A protein surface that mixes aromatic rings with charged side chains poses an awkward chemical problem. A binder has to cover the oily parts without stranding charges away from water. Here a 73-residue helical minibinder faces such a surface on an IDEAL domain-containing protein. Every structure and binding outcome below comes from prediction, with nothing measured.

Target: MKIEPTKEFACTLGVMLGSKLIWYKHFQLFCDDIILEYAKPPYWIIELAAVRYQGTAIEIVNKYIRSEPFITYYNSKHCDQYIACLYIKYARRELSWASLLLEAGQYADGCEAVKEPCEYFYELLTEYEAEEFDIELEHKQREEIQDKFRNEIDEVQEMYDVFRVYFKQYIQKEREASKP

Starting binder: MSEEMEEILDSLESIMEVAAAGGSEEALEEALEVFLKHHPTEDGEEFARKVKEAGGDIEKVEQLVKEILALLD

Co-folded model of the target and the binder:
Amino acid sequence: MKIEPTKEFACTLGVMLGSKLIWYKHFQLFCDDIILEYAKPPYWIIELAAVRYQGTAIEIVNKYIRSEPFITYYNSKHCDQYIACLYIKYARRELSWASLLLEAGQYADGCEAVKEPCEYFYELLTEYEAEEFDIELEHKQREEIQDKFRNEIDEVQEMYDVFRVYFKQYIQKEREASKP
Amino acid sequence: MSEEMEEILDSLESIMEVAAAGGSEEALEEALEVFLKHHPTEDGEEFARKVKEAGGDIEKVEQLVKEILALLD
Repeated sequence: MKIEPTKEFACTLGVMLGSKLIWYKHFQLFCDDIILEYAKPPYWIIELAAVRYQGTAIEIVNKYIRSEPFITYYNSKHCDQYIACLYIKYARRELSWASLLLEAGQYADGCEAVKEPCEYFYELLTEYEAEEFDIELEHKQREEIQDKFRNEIDEVQEMYDVFRVYFKQYIQKEREASKP
Repeated sequence: MSEEMEEILDSLESIMEVAAAGGSEEALEEALEVFLKHHPTEDGEEFARKVKEAGGDIEKVEQLVKEILALLD
């Protein structure tokens, strides 16, 4: 998959950072590749290549998203991608199912563009708690959410997999730098 | 790169991701178990103990990862 440093990419990157699915070091070497490949690399990519703090990376991405040209259409899709990020964290065992439902409900409460309202997630959580976190119920609820957000999960997973390759390169570079 | 080293590096990636996500105790324990499966050494055990103490402090966890990377090979 080839990733172009577009506003659409920046929006997806923003939700991946905001959900804490990724750390800025996941994509910093990708930024280096863009700088080397492009005759006129976008300035926000140059800024990201040099960040040393997660908060600064988030600010740079958000500033670019909000700059011209303005993109209002992608807000609804990227809200659904936030839920997809939570699902991927759950699949990676970084988040419990109960925590996913709570966080998804809280996010949907603040973002009306999510395709399911906050009540959807909160009612699933209430049922899951009432059944004492039954694993069979968890699997049924997981399949339902996966089906509803399948496209967003696939899109985020594909980008996440690319960033994992860059993150392994970062780790390998740190290992090489530490050799006597 | 050997398959064993690749598993070790994958587990270090997972540990840093858990720390960046807030460092939940259960998630860190699970990620560290994977690491120790592939690097069951005294240095690995010490690393695991220090990561549990650092929790969600991603800066400390990153430093610990850099230190253990220096001991691999």

Each candidate makes substitutions in the incumbent, the best binder so far. The starting binder has no reliable docked position.

## Candidate 1: Met5→Phe

Met5, in the binder's first helix, has no established target partners. Predicted binding under Met5→Phe is impaired. The candidate also fails to dock convincingly, so contacts cannot explain the drop.

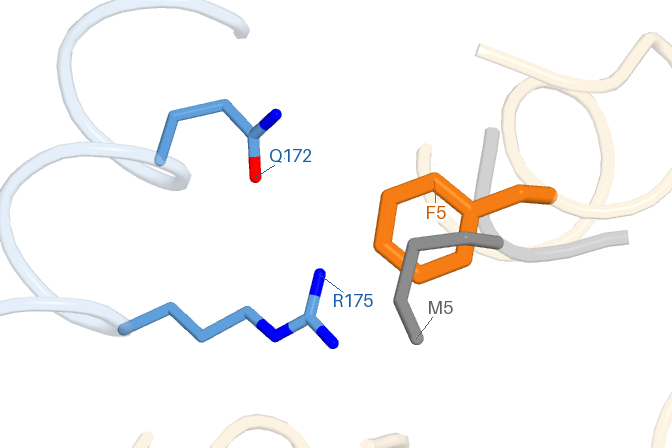
Met5→Phe with target Gln172 and Arg175, showing the old side chain in gray, the new in orange and the target's residues in blue. Here and below, any dashes link polar atoms that lie close in one sampled model; only those that persist from model to model count as bonds in the text.

## Candidate 2: Glu13→His

Glu13, further along that helix, also has no known partners. The computed effect of Glu13→His is detrimental. A negative charge is gone, but with neither version reliably placed, the cause stays open.

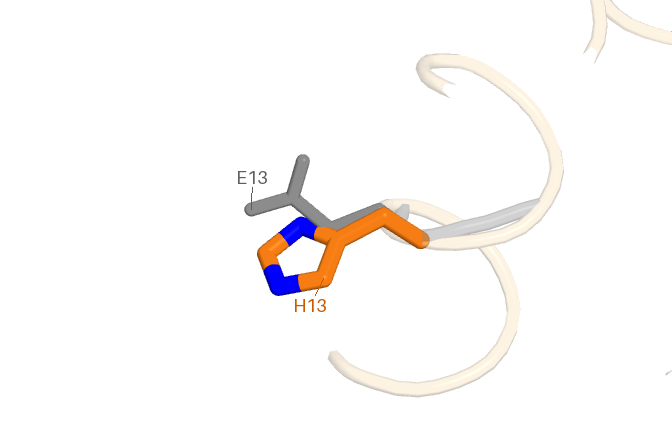
Glu13→His, with the old binder laid onto the new pose and no target residue near enough to draw.

## Candidate 3: Glu30→Arg

Glu30 sits in the second helix, again without defined contacts. Per the model, binding after Glu30→Arg moves upward, and a credible pose appears. Arg30 rests against the target's Arg93 and hydrogen-bonds to its backbone. That bond, which a glutamate side chain cannot donate, may outweigh the repulsion between the arginines. This candidate becomes the incumbent.

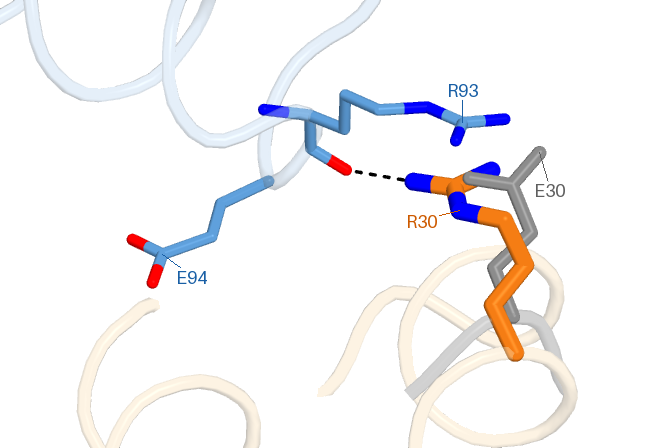
Glu30→Arg with target Arg93 and Glu94.

## Candidate 4: Ala21→Ser

Ala21, at the end of the first helix, touches the target's Glu94 and makes a backbone hydrogen bond to its Lys89. The predicted outcome of Ala21→Ser is no real change in binding. Serine keeps those contacts and hydrogen-bonds to Glu94, but binder Glu62 loses a salt bridge to target Lys25. The changes may cancel, and the incumbent stays.

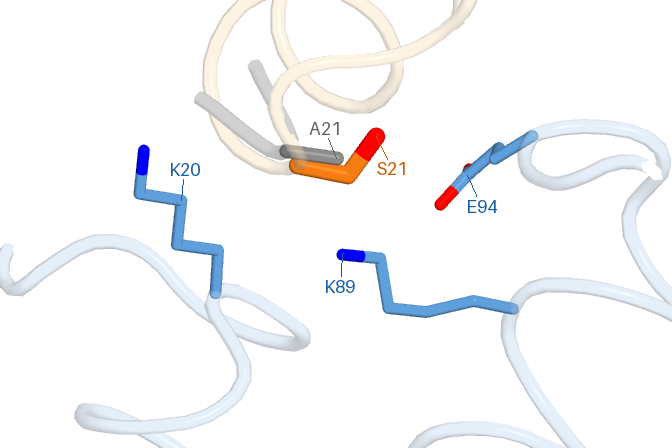
Ala21→Ser with target Lys20, Lys89 and Glu94.

## Candidate 5: Met16→Leu

Met16, in the first helix, lies against the target's Trp23, Phe167, Tyr170 and Ile171. In this binder, Met16→Leu greatly boosts predicted binding. Leucine keeps only Trp23 and Phe167, while binder Glu13 gains a salt bridge to target Lys168 and binder Glu17 a hydrogen bond to target His26. The shorter, less flexible side chain probably seats the helix better for its polar neighbors. Leu16 joins Arg30 in the incumbent.

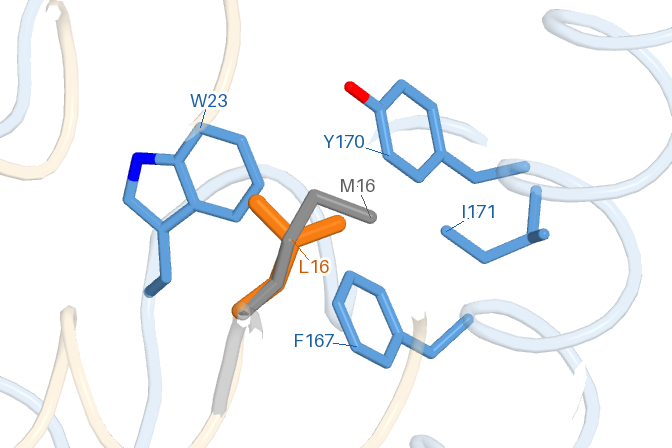
Met16→Leu with target Trp23, Phe167, Tyr170 and Ile171.

## Candidate 6: Leu9→Gln and Glu59→Lys

Leu9, in the first helix, contacts the target's Ile171 and Arg175, and Glu59, in the fourth, meets its Tyr53. Modelled binding under this pair is severely impaired. No dependable pose remains. Making a hydrophobic contact polar could be responsible, as could reversing a charge, and the two cannot be separated.

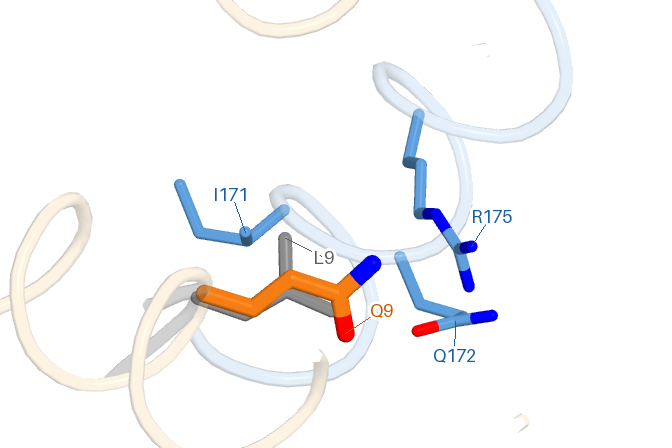
Leu9→Gln laid onto the earlier pose, with target Ile171, Gln172 and Arg175.

## Candidate 7: Glu13→Phe

Glu13 now lies against the target's Phe167 and forms a salt bridge with its Lys168. The predicted effect of Glu13→Phe is strongly detrimental. The ring touches target Arg164 and Phe167, but the salt bridge is gone. Together with the histidine result, this suggests that the position needs its negative charge more than an aromatic surface.

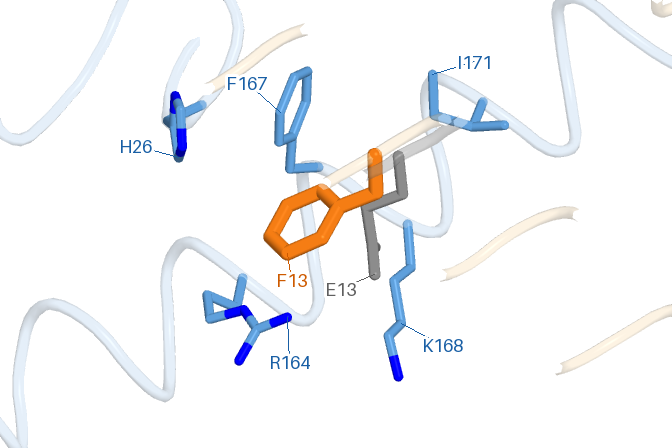
Glu13→Phe with target Arg164, Phe167 and Lys168.

## Candidate 8: Ala21→Met and Leu69→His

Ala21 grazes the target's Lys20, Lys89 and Glu94. Leu69, in the fourth helix, rests on target Glu174 and Arg175, with a backbone hydrogen bond to Ser178. Per the model, binding after these substitutions moves sharply downward. The candidate cannot be placed reliably. Methionine may crowd the helix tip, or histidine may pack less well than leucine, but neither is tested alone.

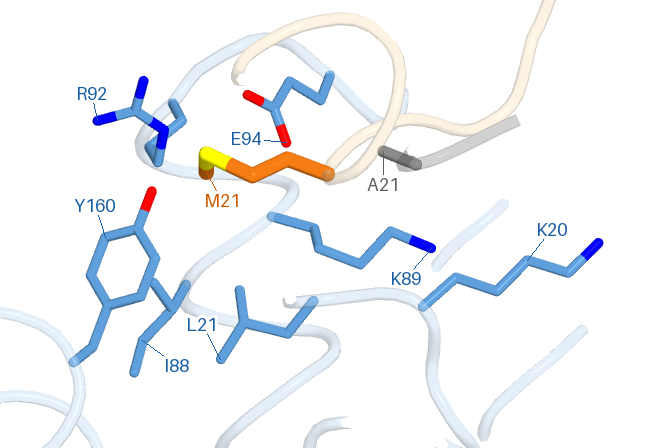
Ala21→Met laid onto the earlier pose, with target residues including Lys20, Lys89 and Glu94.

## Candidate 9: Ala20→Gly and Ala21→Ser

Ala20 sits against the target's Trp23, while Ala21 only brushes its Lys20, Lys89 and Glu94. The computed outcome is a gain in binding. The pose shifts, leaving Gly20 in light contact with target Trp23 and Gln54, and Ser21 hydrogen-bonded to the backbone of target Lys20. Binder Asp10 gains a salt bridge to target Arg164, and binder Ser14 hydrogen-bonds to target Arg92 and Glu94, although the binder's Met5 and Leu9 lose packing contacts.

Removing a methyl group may let the helix settle differently. Serine alone was neutral, but in an earlier incumbent, so the credit belongs to the pair. Both are carried forward.

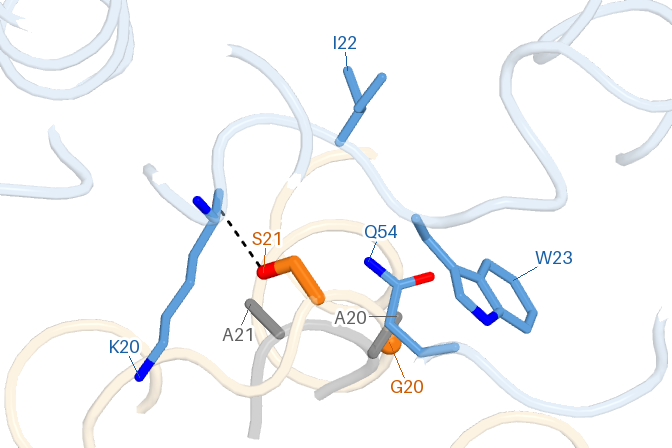
Ala20→Gly and Ala21→Ser, with the old binder laid onto the new pose, beside target Lys20, Ile22, Trp23 and Gln54.

## Candidate 10: Leu16→Phe

Leu16 now nestles against the target's Trp23, Phe167 and Ile171. In this binder, Leu16→Phe drastically reduces predicted binding. The model no longer finds a convincing pose. Since leucine also beats methionine, shape seems to matter as well as hydrophobicity, and a rigid ring may not fit.

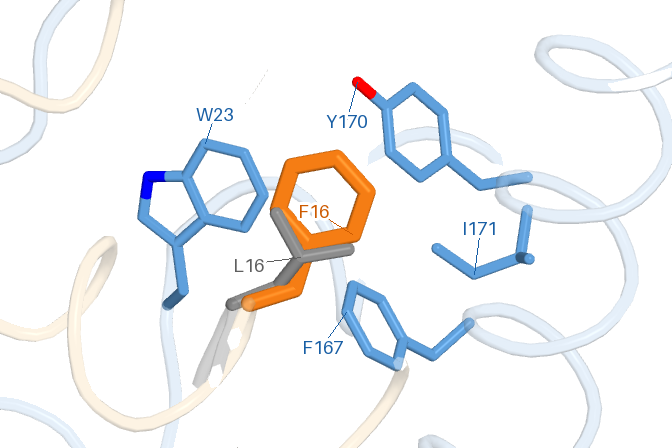
Leu16→Phe with target Trp23, Phe167, Tyr170 and Ile171.

## Candidate 11: Asp10→Glu

Asp10, in the first helix, forms a salt bridge with the target's Arg164. Expected binding under Asp10→Glu is impaired. The longer acid pairs with target Lys168 instead, while binder Ser14 loses target Glu94 and binder Leu16 loses target Phe167. An extra methylene apparently disturbs the helix's seating, even with the charge unchanged.

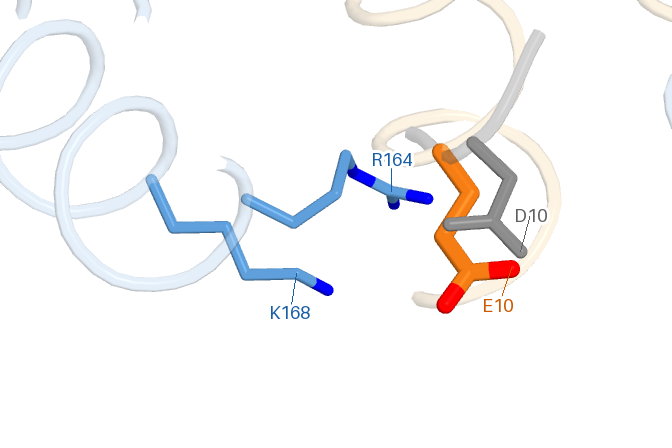
Asp10→Glu with target Arg164 and Lys168.

## Candidate 12: Glu17→Arg and Lys66→Arg

Glu17, in the first helix, hydrogen-bonds to the target's His26 and Tyr160 and forms a salt bridge with its Arg92, despite lying near its acidic Glu94. Lys66, in the fourth helix, pairs with target Glu174. The modelled effect of the two arginines is strongly detrimental.

Arg66 keeps its salt bridge. Arg17 pairs with Glu94 but faces the like charge of Arg92 and loses the His26 hydrogen bond, and binder Glu13 loses target Lys168. The charge reversal is the likelier cause, though it is not isolated.

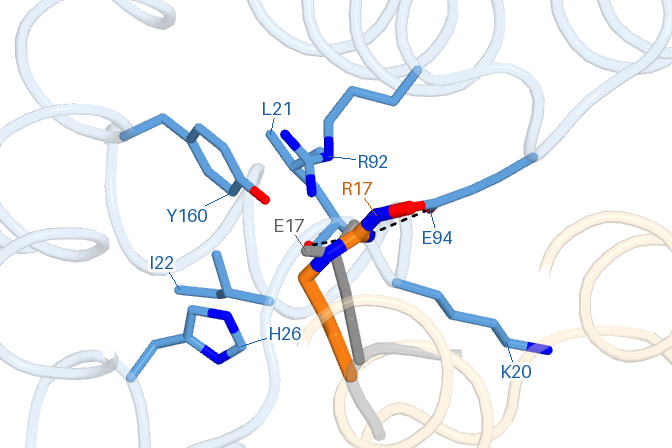
Glu17→Arg with target residues including His26, Arg92, Glu94 and Tyr160.

## Candidate 13: Glu17→Pro

Besides its polar bonds, Glu17 packs against the target's Leu21. Per the model, binding after Glu17→Pro moves steeply downward. No trustworthy pose survives. Proline cannot make glutamate's side-chain bonds and lacks the backbone NH that a helix relies on, so both interface and fold may suffer.

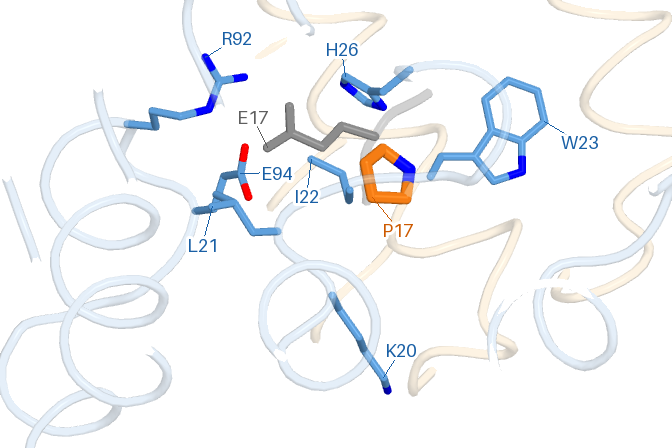
Glu17→Pro with target residues including Leu21, His26, Arg92 and Glu94.

## Candidate 14: Asp10→Leu and Asp73→Ser

Asp10 pairs with the target's Arg164, and Asp73, the binder's last residue, with its Arg175. The predicted outcome is a loss of binding. Leu10 merely skims target Lys168, and Ser73 the target's tail from Ser178 to Pro180. Both salt bridges vanish, as do binder Ser14's hydrogen bonds. Lost charge pairing is a plausible cause, though each substitution's share is unknown.

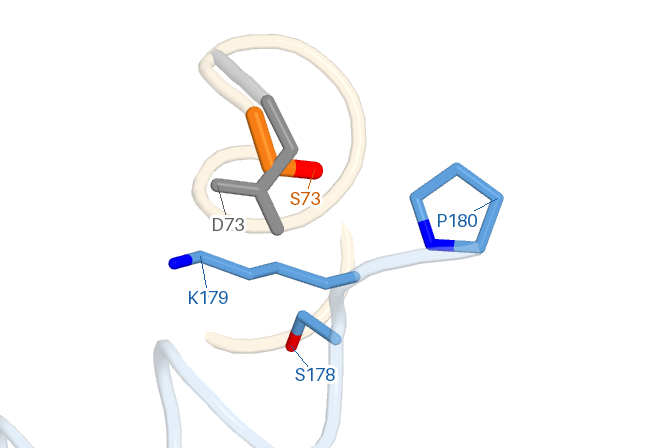
Asp73→Ser, with the old binder laid onto the new pose, beside target Ser178, Lys179 and Pro180.

## Candidate 15: Ile58→Met

Ile58, in the fourth helix, leans on the target's Trp23. In this binder, Ile58→Met greatly reduces computed binding. Methionine still touches Trp23, but binder Ser14 loses its hydrogen bond to target Glu94, and binder Glu17 its bond to target His26. Branched isoleucine may brace the arrangement better, although the local contacts do not explain so large a drop.

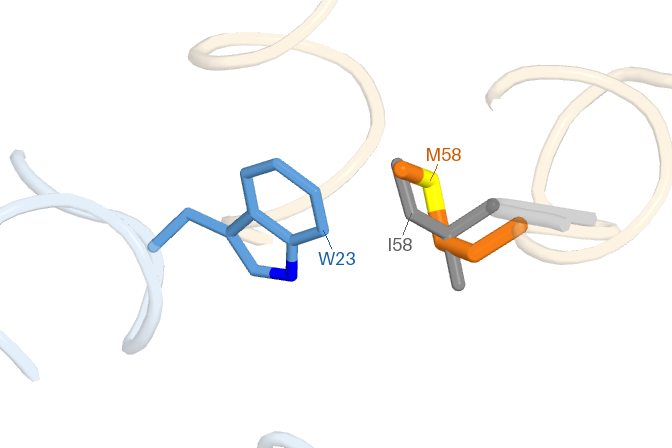
Ile58→Met with target Trp23.

## What this target wants

The best design is candidate 9, carrying Met16→Leu, Ala20→Gly, Ala21→Ser and Glu30→Arg. It has a confidently modelled interface and is predicted to bind far better than the start.

Final binder: MSEEMEEILDSLESILEVAGSGGSEEALERALEVFLKHHPTEDGEEFARKVKEAGGDIEKVEQLVKEILALLD

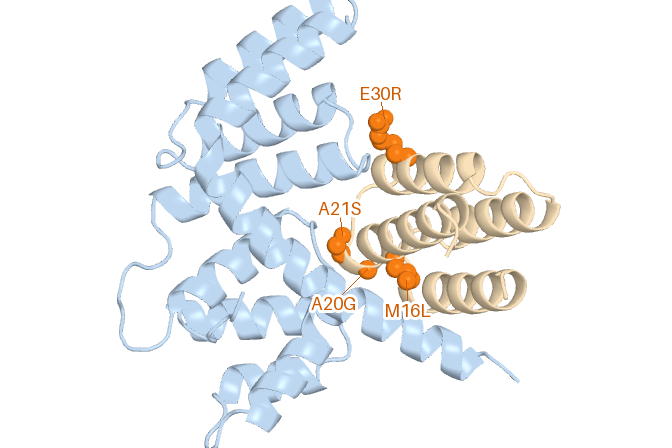
The final complex, with the target pale blue, the binder pale orange and side chains that differ from the start as orange spheres.

The predictions favor branched aliphatic side chains at the hydrophobic center: binder Leu16 against the target's Trp23, Phe167 and Ile171, and binder Ile58 against Trp23. Around that center they favor acids. The binder's short Asp10 meets target Arg164, its Glu13 meets Arg164 and Lys168, and its Glu17 meets His26, Arg92 and Tyr160. Binder Ser14 adds hydrogen bonds to target Arg92 and Glu94.

At the edges, the models prefer the small Gly20 and Ser21 together at the first helix's tip, and Arg30, which ends up against target Leu95 and Ser96. The binder's Lys66, Leu69 and Asp73 engage target Glu174 and Arg175, though none is tested alone.

The predictions argue against rings at binder positions 13 and 16, methionine at 16 or 58, a longer acid at 10, and proline or probably a positive charge at 17.